The target is YmcA, a cell fate regulator from Bacillaceae.

Target sequence: MAYSKEEILNKVEEITNRLDQLEEVERYKALEARLNENQKVKDLIEEIKKLQKQAVNLQAYGKVNAVKEIDQKIDAIQAEIDAIPIVDEFKSTQVVVNDLLQTLMSNIDVKVNEKFRAIE

Starting nanobody, numbered sequentially along the chain: ELQLVESGGGLVQAGGSLTVSCAASGRFFFLYYLGWSRQAPGKERELVAGIKFSGLAYYADSVKGRFTISRDNAKNTLYLQMNSLKPEDTAMYYCAAGFLSGGGYRDLESYDYWGQGTQVTVSG

Modelled complex:
């Protein structure tokens, strides 16, 4: 007994919809939205992006010490971001959601393989 | 949500080269240090390479000089270029990400997110 491609895609969509209803996924989405709108976080991320672009250019020219100086500036900004309480909440929900997704994807792979083997 | 999807694995002859890629989906890619781990049959998982937000990289001694890690922020993609491959490099290769306060990009335990892996097999 095997699922068609359409049946497999429909099952994946069903699982995706159930993920959206899970409490931890809903919490993750809410925290992500709040983080997206936090102006201090946005400003710090833009500064990091500019510094990283400089580091990539300097590394291409072999400016090792200049890259290390930029790394230190990026570290300081990352520490500043890490001190923001909503970032800590966001990190914890990402771990939980990633574990859920890995478990769900593994379960789908097992069931799909079992159905395809039954065809043979 | 944050997903890590590896690709580019395959079968390659000893001495050959292969590049594996990791596509990240998620908004805050710049908040992660990234890395590659691998696990060979019957062995413990090991951190192969890590890369800081700045581009500074760490390599395990077993791959230093042969492997190059890089990240492309415009594409949200992590790469591992593997040259001079040996049969000992045969393993499942996993993309990994650690959030800012995860300790250090040199430490396997600092990585909180893992992909499904891509198989690299080196024959010869």
């Amino acid at each position: 007994m095997a699922y068609s491609k359409e049946e497999i895609l429909n099952k994946v969509e069903e699982i995706t919809n159930r993920l959206d209803q899970l409490e931890e996924v809903e919490r993750y989405k809410a925290l992500e939205a709040r983080l997206n709108e936090n102006q201090k976080v946005k400003d710090l991320i833009e500064e990091i992006k500019k510094l990283q672009k400089q580091a990539v250019n300097l590394q291409a020219y072999g400016k090792v010490n200049a890259v290390k100086e930029i790394d230190q500036k990026i570290d300081a900004i990352q520490a500043e971001i890490d001190a923001i309480p909503i970032v800590d909440e966001f990190k914890s929900t990402q771990v939980v959601v990633n574990d859920l997704l890995q478990t769900l994807m593994s379960n789908i792979d097992v069931k799909v393989n079992e159905k395809f083997r039954a065809i043979e | 949500e944050l997903q890590l999807v590896e690709s580019g694995g395959g079968l390659v002859q000893a001495g050959g080269s292969l590049t594996v890629s990791c596509a990240a989906s998620g908004r805050f890619f710049f908040l992660y240090y990234l890395g590659w781990s691998r696990q060979a049959p019957g062995k413990e998982r090991e951190l192969v390479a890590g890369i800081k937000f700045s581009g500074l990289a760490y390599y395990a001694d077993s791959v230093k000089g042969r492997f190059t890690i890089s990240r492309d922020n415009a594409k949200n993609t992590l790469y591992l270029q593997m040259n001079s491959l040996k049969p000992e490099d045969t393993a499942m290769y996993y993309c990994a990400a650690g959030f800012l306060s995860g300790g250090g990009y040199r430490d396997l335990e600092s990585y909180d997110y893992w992909g499904q892996g891509t198989q690299v097999t080196v024959s010869g």

All structures and effects on binding described here are computed estimates, and none has been tested by experiment.

## Mutant 1: Y113T

The binder's Y113, in CDR3, hydrogen-bonds to target Q94 and rests against Q94 and N98. The Y113T variant's predicted engagement with the target remains about steady.

Threonine keeps only the N98 contact, which suggests that the tyrosine's interactions with Q94 are dispensable. The parent sequence, meaning the best design so far, keeps Y113.

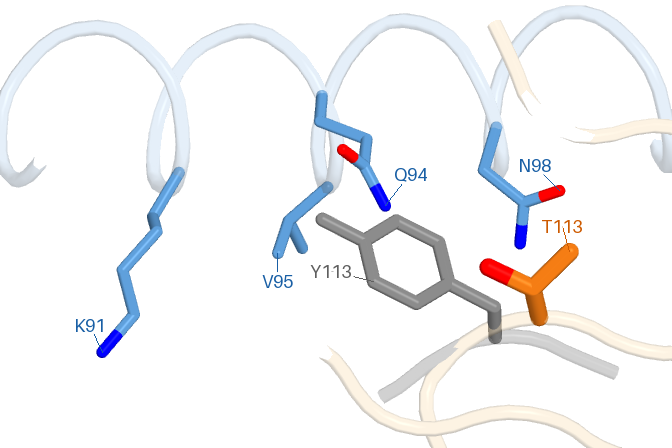
Y113T beside target Q94 and N98, with the old side chain gray, the new one orange and target residues blue. Each close-up shows one of several predicted models, with close polar atoms joined by dashes; the description keeps to bonds found in a majority of the models.

## Mutant 2: K52N

In the binder's CDR2, K52 forms salt bridges with target D71 and D75. Binding-wise, the K52N variant is predicted to be severely impaired.

No reliable bound structure emerges. Asparagine is shorter than lysine and uncharged, so it probably cannot satisfy these two aspartates on successive helical turns. K52 stays.

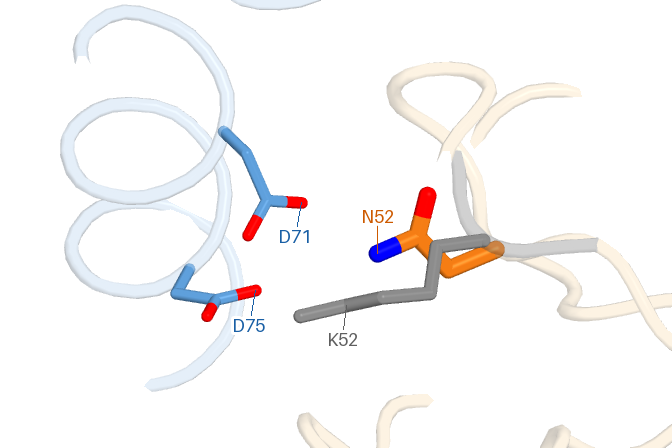
K52N laid onto the parent's pose, with target D71 and D75.

## Mutant 3: F30L and F53K

Two binder phenylalanines change: F30 in CDR1, which lies against target K49, and F53 in CDR2, which meets target I48. With F30L and F53K, predicted binding stays roughly put.

L30 still touches K49. K53 lies against target I74 and hydrogen-bonds to Q78, with a backbone hydrogen bond to Q52, while binder L100 loses target D82. Gains and losses may cancel, and neither change is kept.

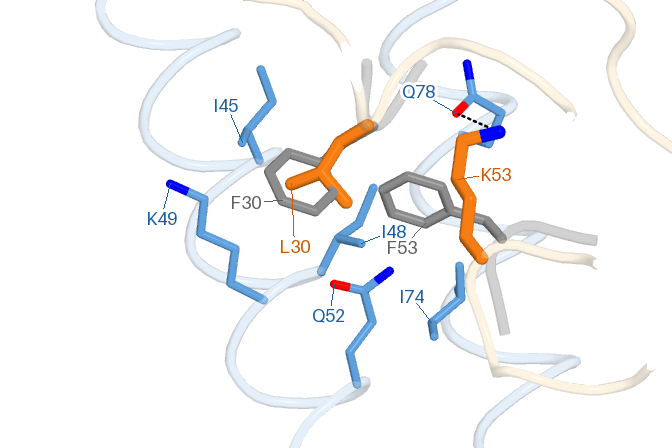
F30L and F53K among target I48, K49, Q52, I74 and Q78.

## Mutant 4: F53N

The binder's F53, with its ring against target I48, now changes alone. Under F53N, modeled affinity for the target goes up.

N53 only grazes target I48, Q52 and I74, but other binder residues gain: F30 reaches I48, L56 reaches K68, and L31 makes a backbone hydrogen bond to Q78. Removing the ring may let the loops settle more closely. F53N enters the parent sequence.

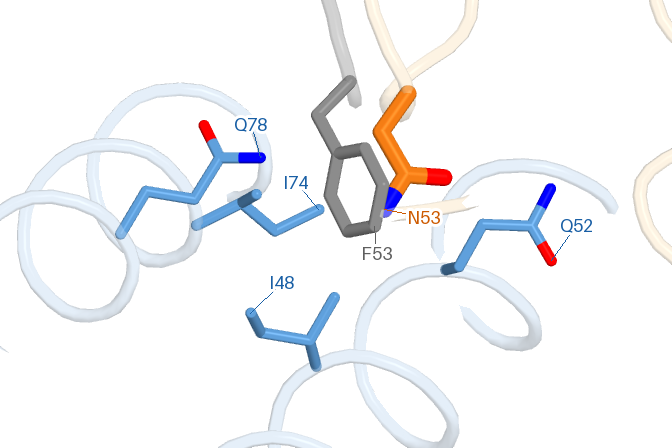
F53N with target I48, Q52, I74 and Q78.

## Mutant 5: L56H and F99L

Binder L56 in CDR2 contacts target V67, K68 and D71, while F99 in CDR3 sits against target F90 and K91. Judged against the parent sequence, the L56H/F99L variant's predicted hold on the target is far looser.

The binder cannot be placed with confidence. A polar histidine may suit V67 poorly, or leucine may fail to replace the ring against F90, but the two effects cannot be separated. Both changes are dropped.

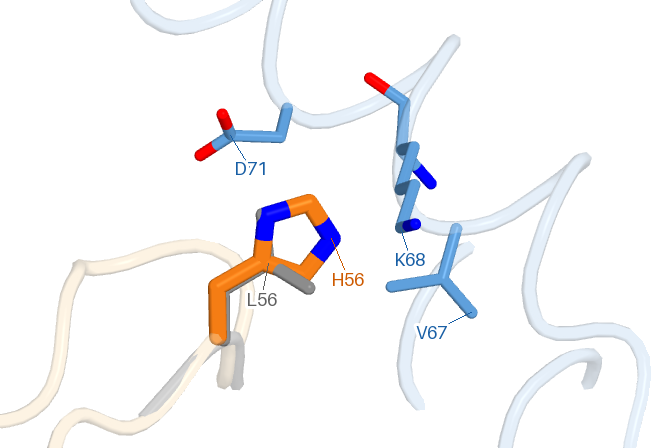
L56H laid onto the parent's pose, with target V67, K68 and D71.

## Mutant 6: S54F

The binder's S54, in CDR2, touches target D71 and hydrogen-bonds to it. The S54F variant, set against the parent sequence, is expected to be a much weaker binder.

There is no dependable model of the complex. Phenylalanine has no hydroxyl to offer the aspartate, and its ring probably crowds the helix. S54 remains.

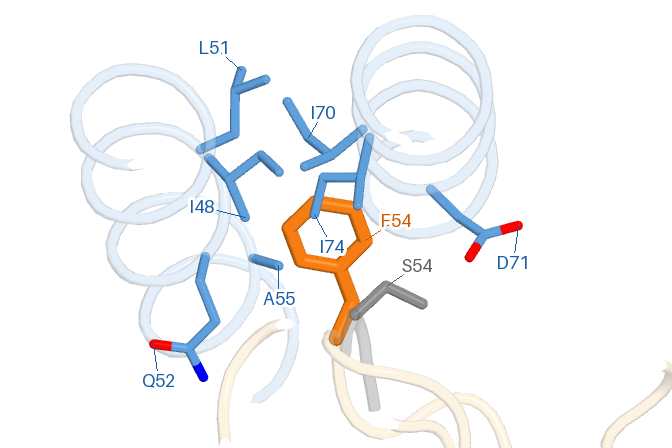
S54F laid onto the parent's pose, near target L51, A55, I70, D71 and I74.

## Mutant 7: N53S

Binder N53 makes only glancing contact with target I48, Q52 and I74. The N53S variant's engagement with the target is predicted to intensify.

S53 hydrogen-bonds to target Q78 and makes a backbone hydrogen bond to Q52. Binder F30 gains contact with Q52, including a backbone hydrogen bond, and R27 gains a backbone hydrogen bond to target E32. A smaller polar residue seems to fit better between the two glutamines. N53S is carried forward.

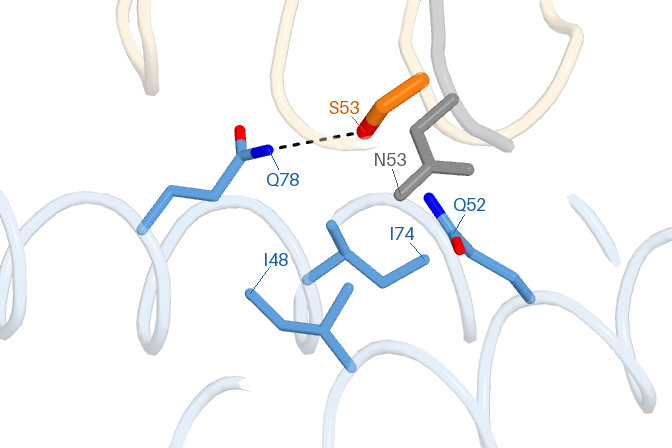
N53S with target I48, Q52, I74 and Q78.

## Mutant 8: F30I and F99W

Binder F30 now lies against target I45, K49 and Q52, and F99 against target F90 and K91. Binding-wise, the F30I/F99W variant is modeled as impaired.

I30 contacts target I48 and K49 but lacks the backbone bond to Q52. W99 keeps F90 and K91 and adds a hydrogen bond to target D82. Elsewhere, binder Q3 loses target L101, L31 loses I48, and R27 loses its backbone bond to E32. These scattered losses suggest a shifted fit, which either change could cause. Neither is kept.

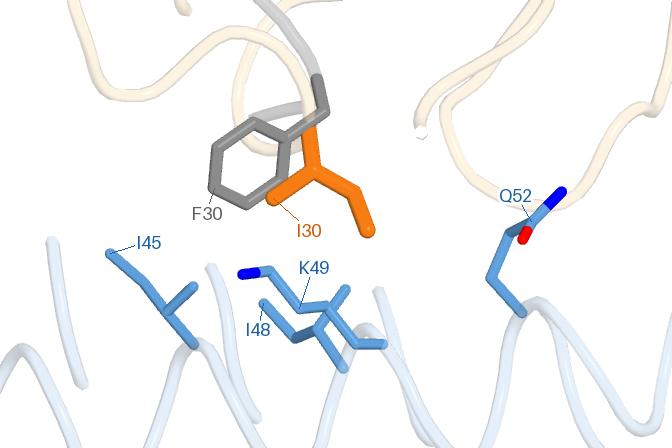
F30I with target I45, I48, K49 and Q52.

## Mutant 9: G102S

G102, in the binder's CDR3, has no consistent contact with the target. With G102S, predicted binding goes down.

Serine adds a hydrogen bond to target D75, so the contacts do not explain the result. Perhaps the loop, in this setting, benefits from glycine's flexibility. The parent sequence is unchanged.

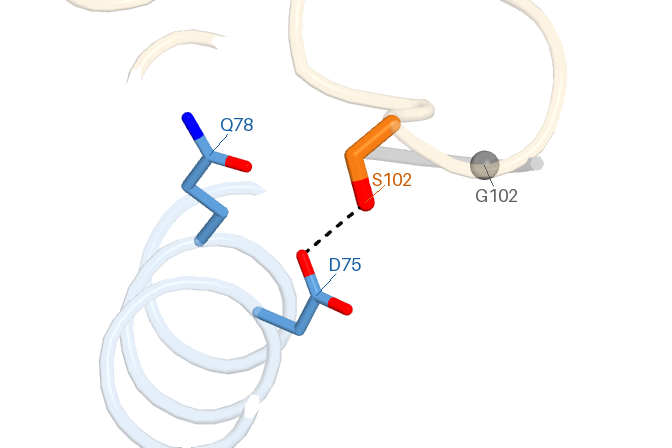
G102S with target D75 and Q78, the parent laid onto the mutant's pose.

## Mutant 10: F99W

Binder F99, which rests on target F90 and K91, is enlarged with no accompanying change. Under F99W, computed affinity for the target goes down.

Tryptophan keeps both contacts and adds target V87. In the binder's CDR1, however, R27 loses its backbone bond to target E32, F28 loses N36, and L31 loses I45. The larger ring may ease that loop away from the surface. F99 stays.

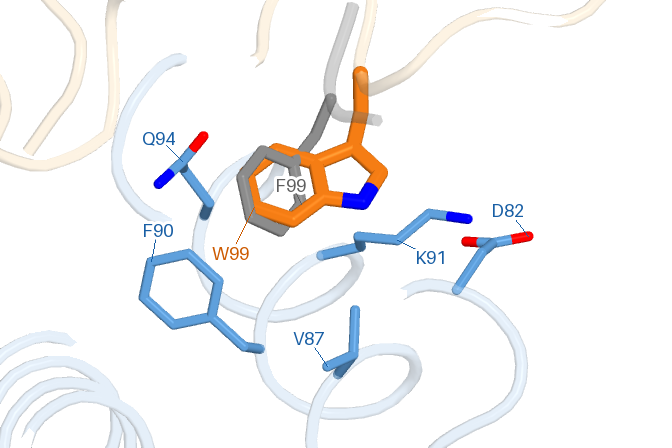
F99W with target V87, F90 and K91.

## Mutant 11: F30I and G102S

Binder F30 contacts target I45, K49 and Q52, with a backbone hydrogen bond to Q52, while G102 has no regular partner. Judged against the parent sequence, the F30I/G102S variant's predicted hold on the target is firmer.

I30 sits against target I48 and K49, and S102 hydrogen-bonds to both D75 and Q78. Binder L31 gains target I81 but gives up I48 and its backbone bond to Q78, and R27 loses its backbone bond to E32.

G102S alone is unfavorable, so its value appears to depend on context: isoleucine may seat the binder so that serine reaches both partners. Without a mutant carrying F30I alone, the credit cannot be divided. Both changes enter the parent sequence.

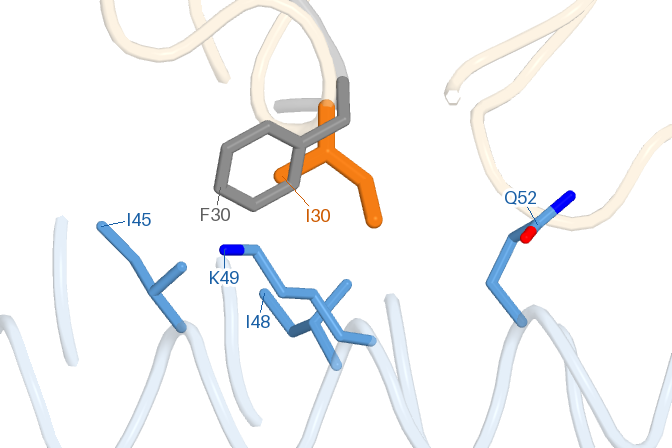
F30I beside target I45, I48, K49 and Q52.

## Mutant 12: S53R and F99W

In this parent sequence, S53 only brushes target Q52, I74 and Q78, while F99 contacts target F90, K91 and Q94. The S53R/F99W variant, set against the parent sequence, is predicted to be a weaker binder.

R53 lies along target I74 and Q78 and hydrogen-bonds to the latter. W99 contacts V87, F90 and K91 and hydrogen-bonds to D82. Its binder neighbor L100, however, loses target Q78, I81 and D82, which may outweigh these additions. Both changes are set aside.

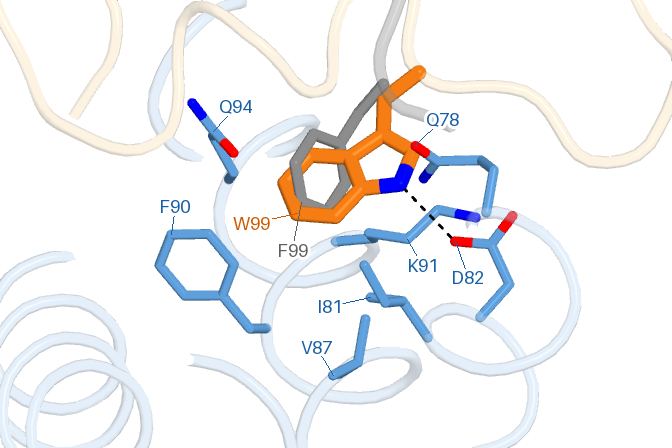
F99W among target Q78, I81, D82, V87, F90 and K91.

## Mutant 13: L31H

The binder's L31, in CDR1, nestles against target I45 and I81. The L31H variant's predicted engagement with the target fades sharply.

No trustworthy bound arrangement is found. The two isoleucines form a hydrophobic patch, where histidine's polar ring would probably lack hydrogen-bond partners. L31 is retained.

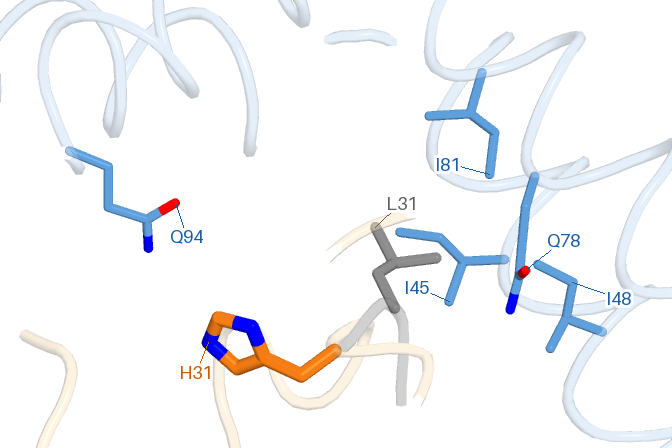
L31H with target I45, I48, Q78 and I81.

## Mutant 14: I30S and L100N

Two hydrophobic binder residues become polar: I30, which touches target I48 and K49, and L100 in CDR3, which touches target Q78, I81 and D82. Binding-wise, the I30S/L100N variant is predicted to be greatly impaired.

N100 keeps only D82. Binder S30 and S53 gain hydrogen bonds to target Q52, and L31 gains a backbone bond to Q78, but R27 loses target E32, F28 loses N36, and L31 loses I81. The added hydrogen bonds apparently cannot repay the lost packing, though each change's share is unknown. Neither is kept.

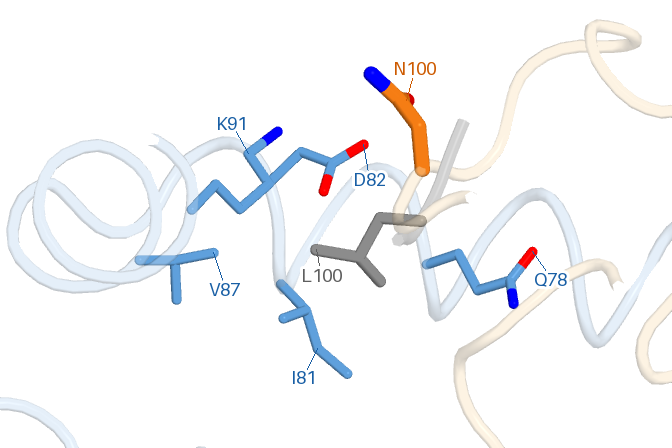
L100N with target Q78, I81 and D82.

## Mutant 15: F99W with I30 and S102 in place

Binder F99, against target F90, K91 and Q94, changes alone in the current parent sequence. With F99W, predicted binding goes down steeply.

W99 contacts target V87, F90 and K91 and hydrogen-bonds to D82. Meanwhile binder R27 loses target E32, L100 loses I81, and S102 loses its bond to D75. Again the extra bulk seems to unsettle other contacts, which makes tryptophan the likelier cause of the decline in mutant 12. F99 stays.

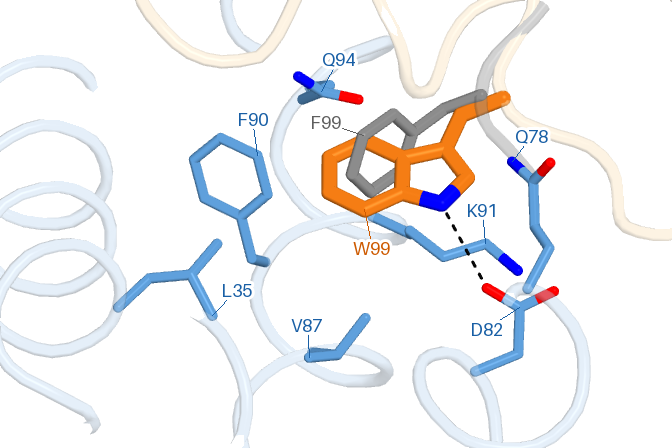
F99W beside target D82, V87, F90, K91 and Q94.

## Mutant 16: S54K

Binder S54, hydrogen-bonded to target D71, becomes a long, positively charged residue. Under S54K, modeled affinity for the target drops markedly.

Lysine touches target V56 and forms no salt bridge with D71. Binder K52 loses its packing against D71, and S102 its bonds to D75 and Q78. Together with S54F, this suggests that the site has little room, even for a complementary charge. S54 is kept.

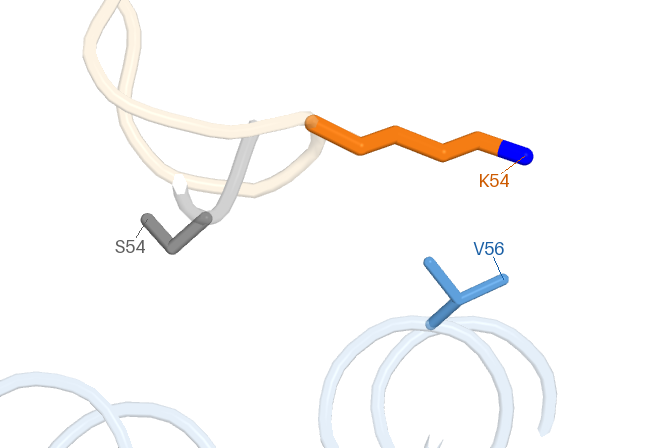
S54K with target V56, the parent laid onto the mutant's pose.

## The final design and what YmcA favors

The best design overall carries F30I, F53S (by way of asparagine) and G102S. It is predicted to bind far better than the start, with moderate confidence in the modeled interface.

Final sequence: ELQLVESGGGLVQAGGSLTVSCAASGRFFILYYLGWSRQAPGKERELVAGIKSSGLAYYADSVKGRFTISRDNAKNTLYLQMNSLKPEDTAMYYCAAGFLSSGGYRDLESYDYWGQGTQVTVSG

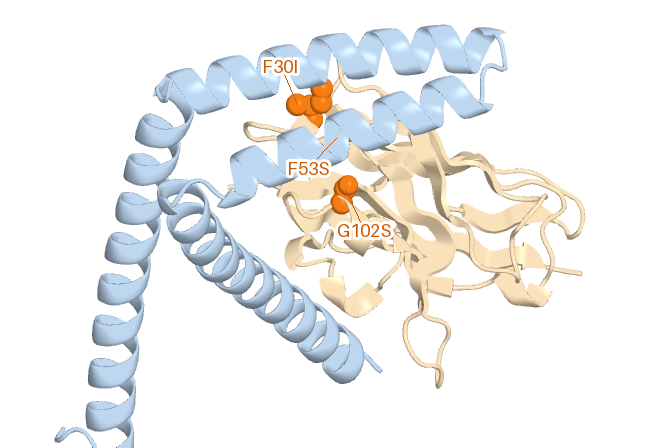
The final complex, with the target pale blue, the binder pale orange and the side chains that differ from the start as orange spheres.

The predictions favor a binder that covers two kinds of surface on the target's helices. The hydrophobic one, formed by target I45, I48, I81 and F90, suits the binder's aliphatic L31 and aromatic F99, with F28 alongside. Aliphatic residues at binder positions 30 and 100 also appear to suit it, as L56 suits target V67, although the evidence for these three comes from paired changes.

The polar surface, formed by target D71, D75 and Q78, favors a positive charge at binder position 52 and small hydroxyl side chains at 53 and 54. Serine at 102 is favored in combination with I30, while position 113 accepts tyrosine or threonine.

The predictions argue against removing the binder's charge at 52, putting large residues at 54, using tryptophan at 99, or making the hydrophobic contacts polar. An extra hydrogen bond is not enough to recommend a change, because its value depends on how the rest of the interface fits.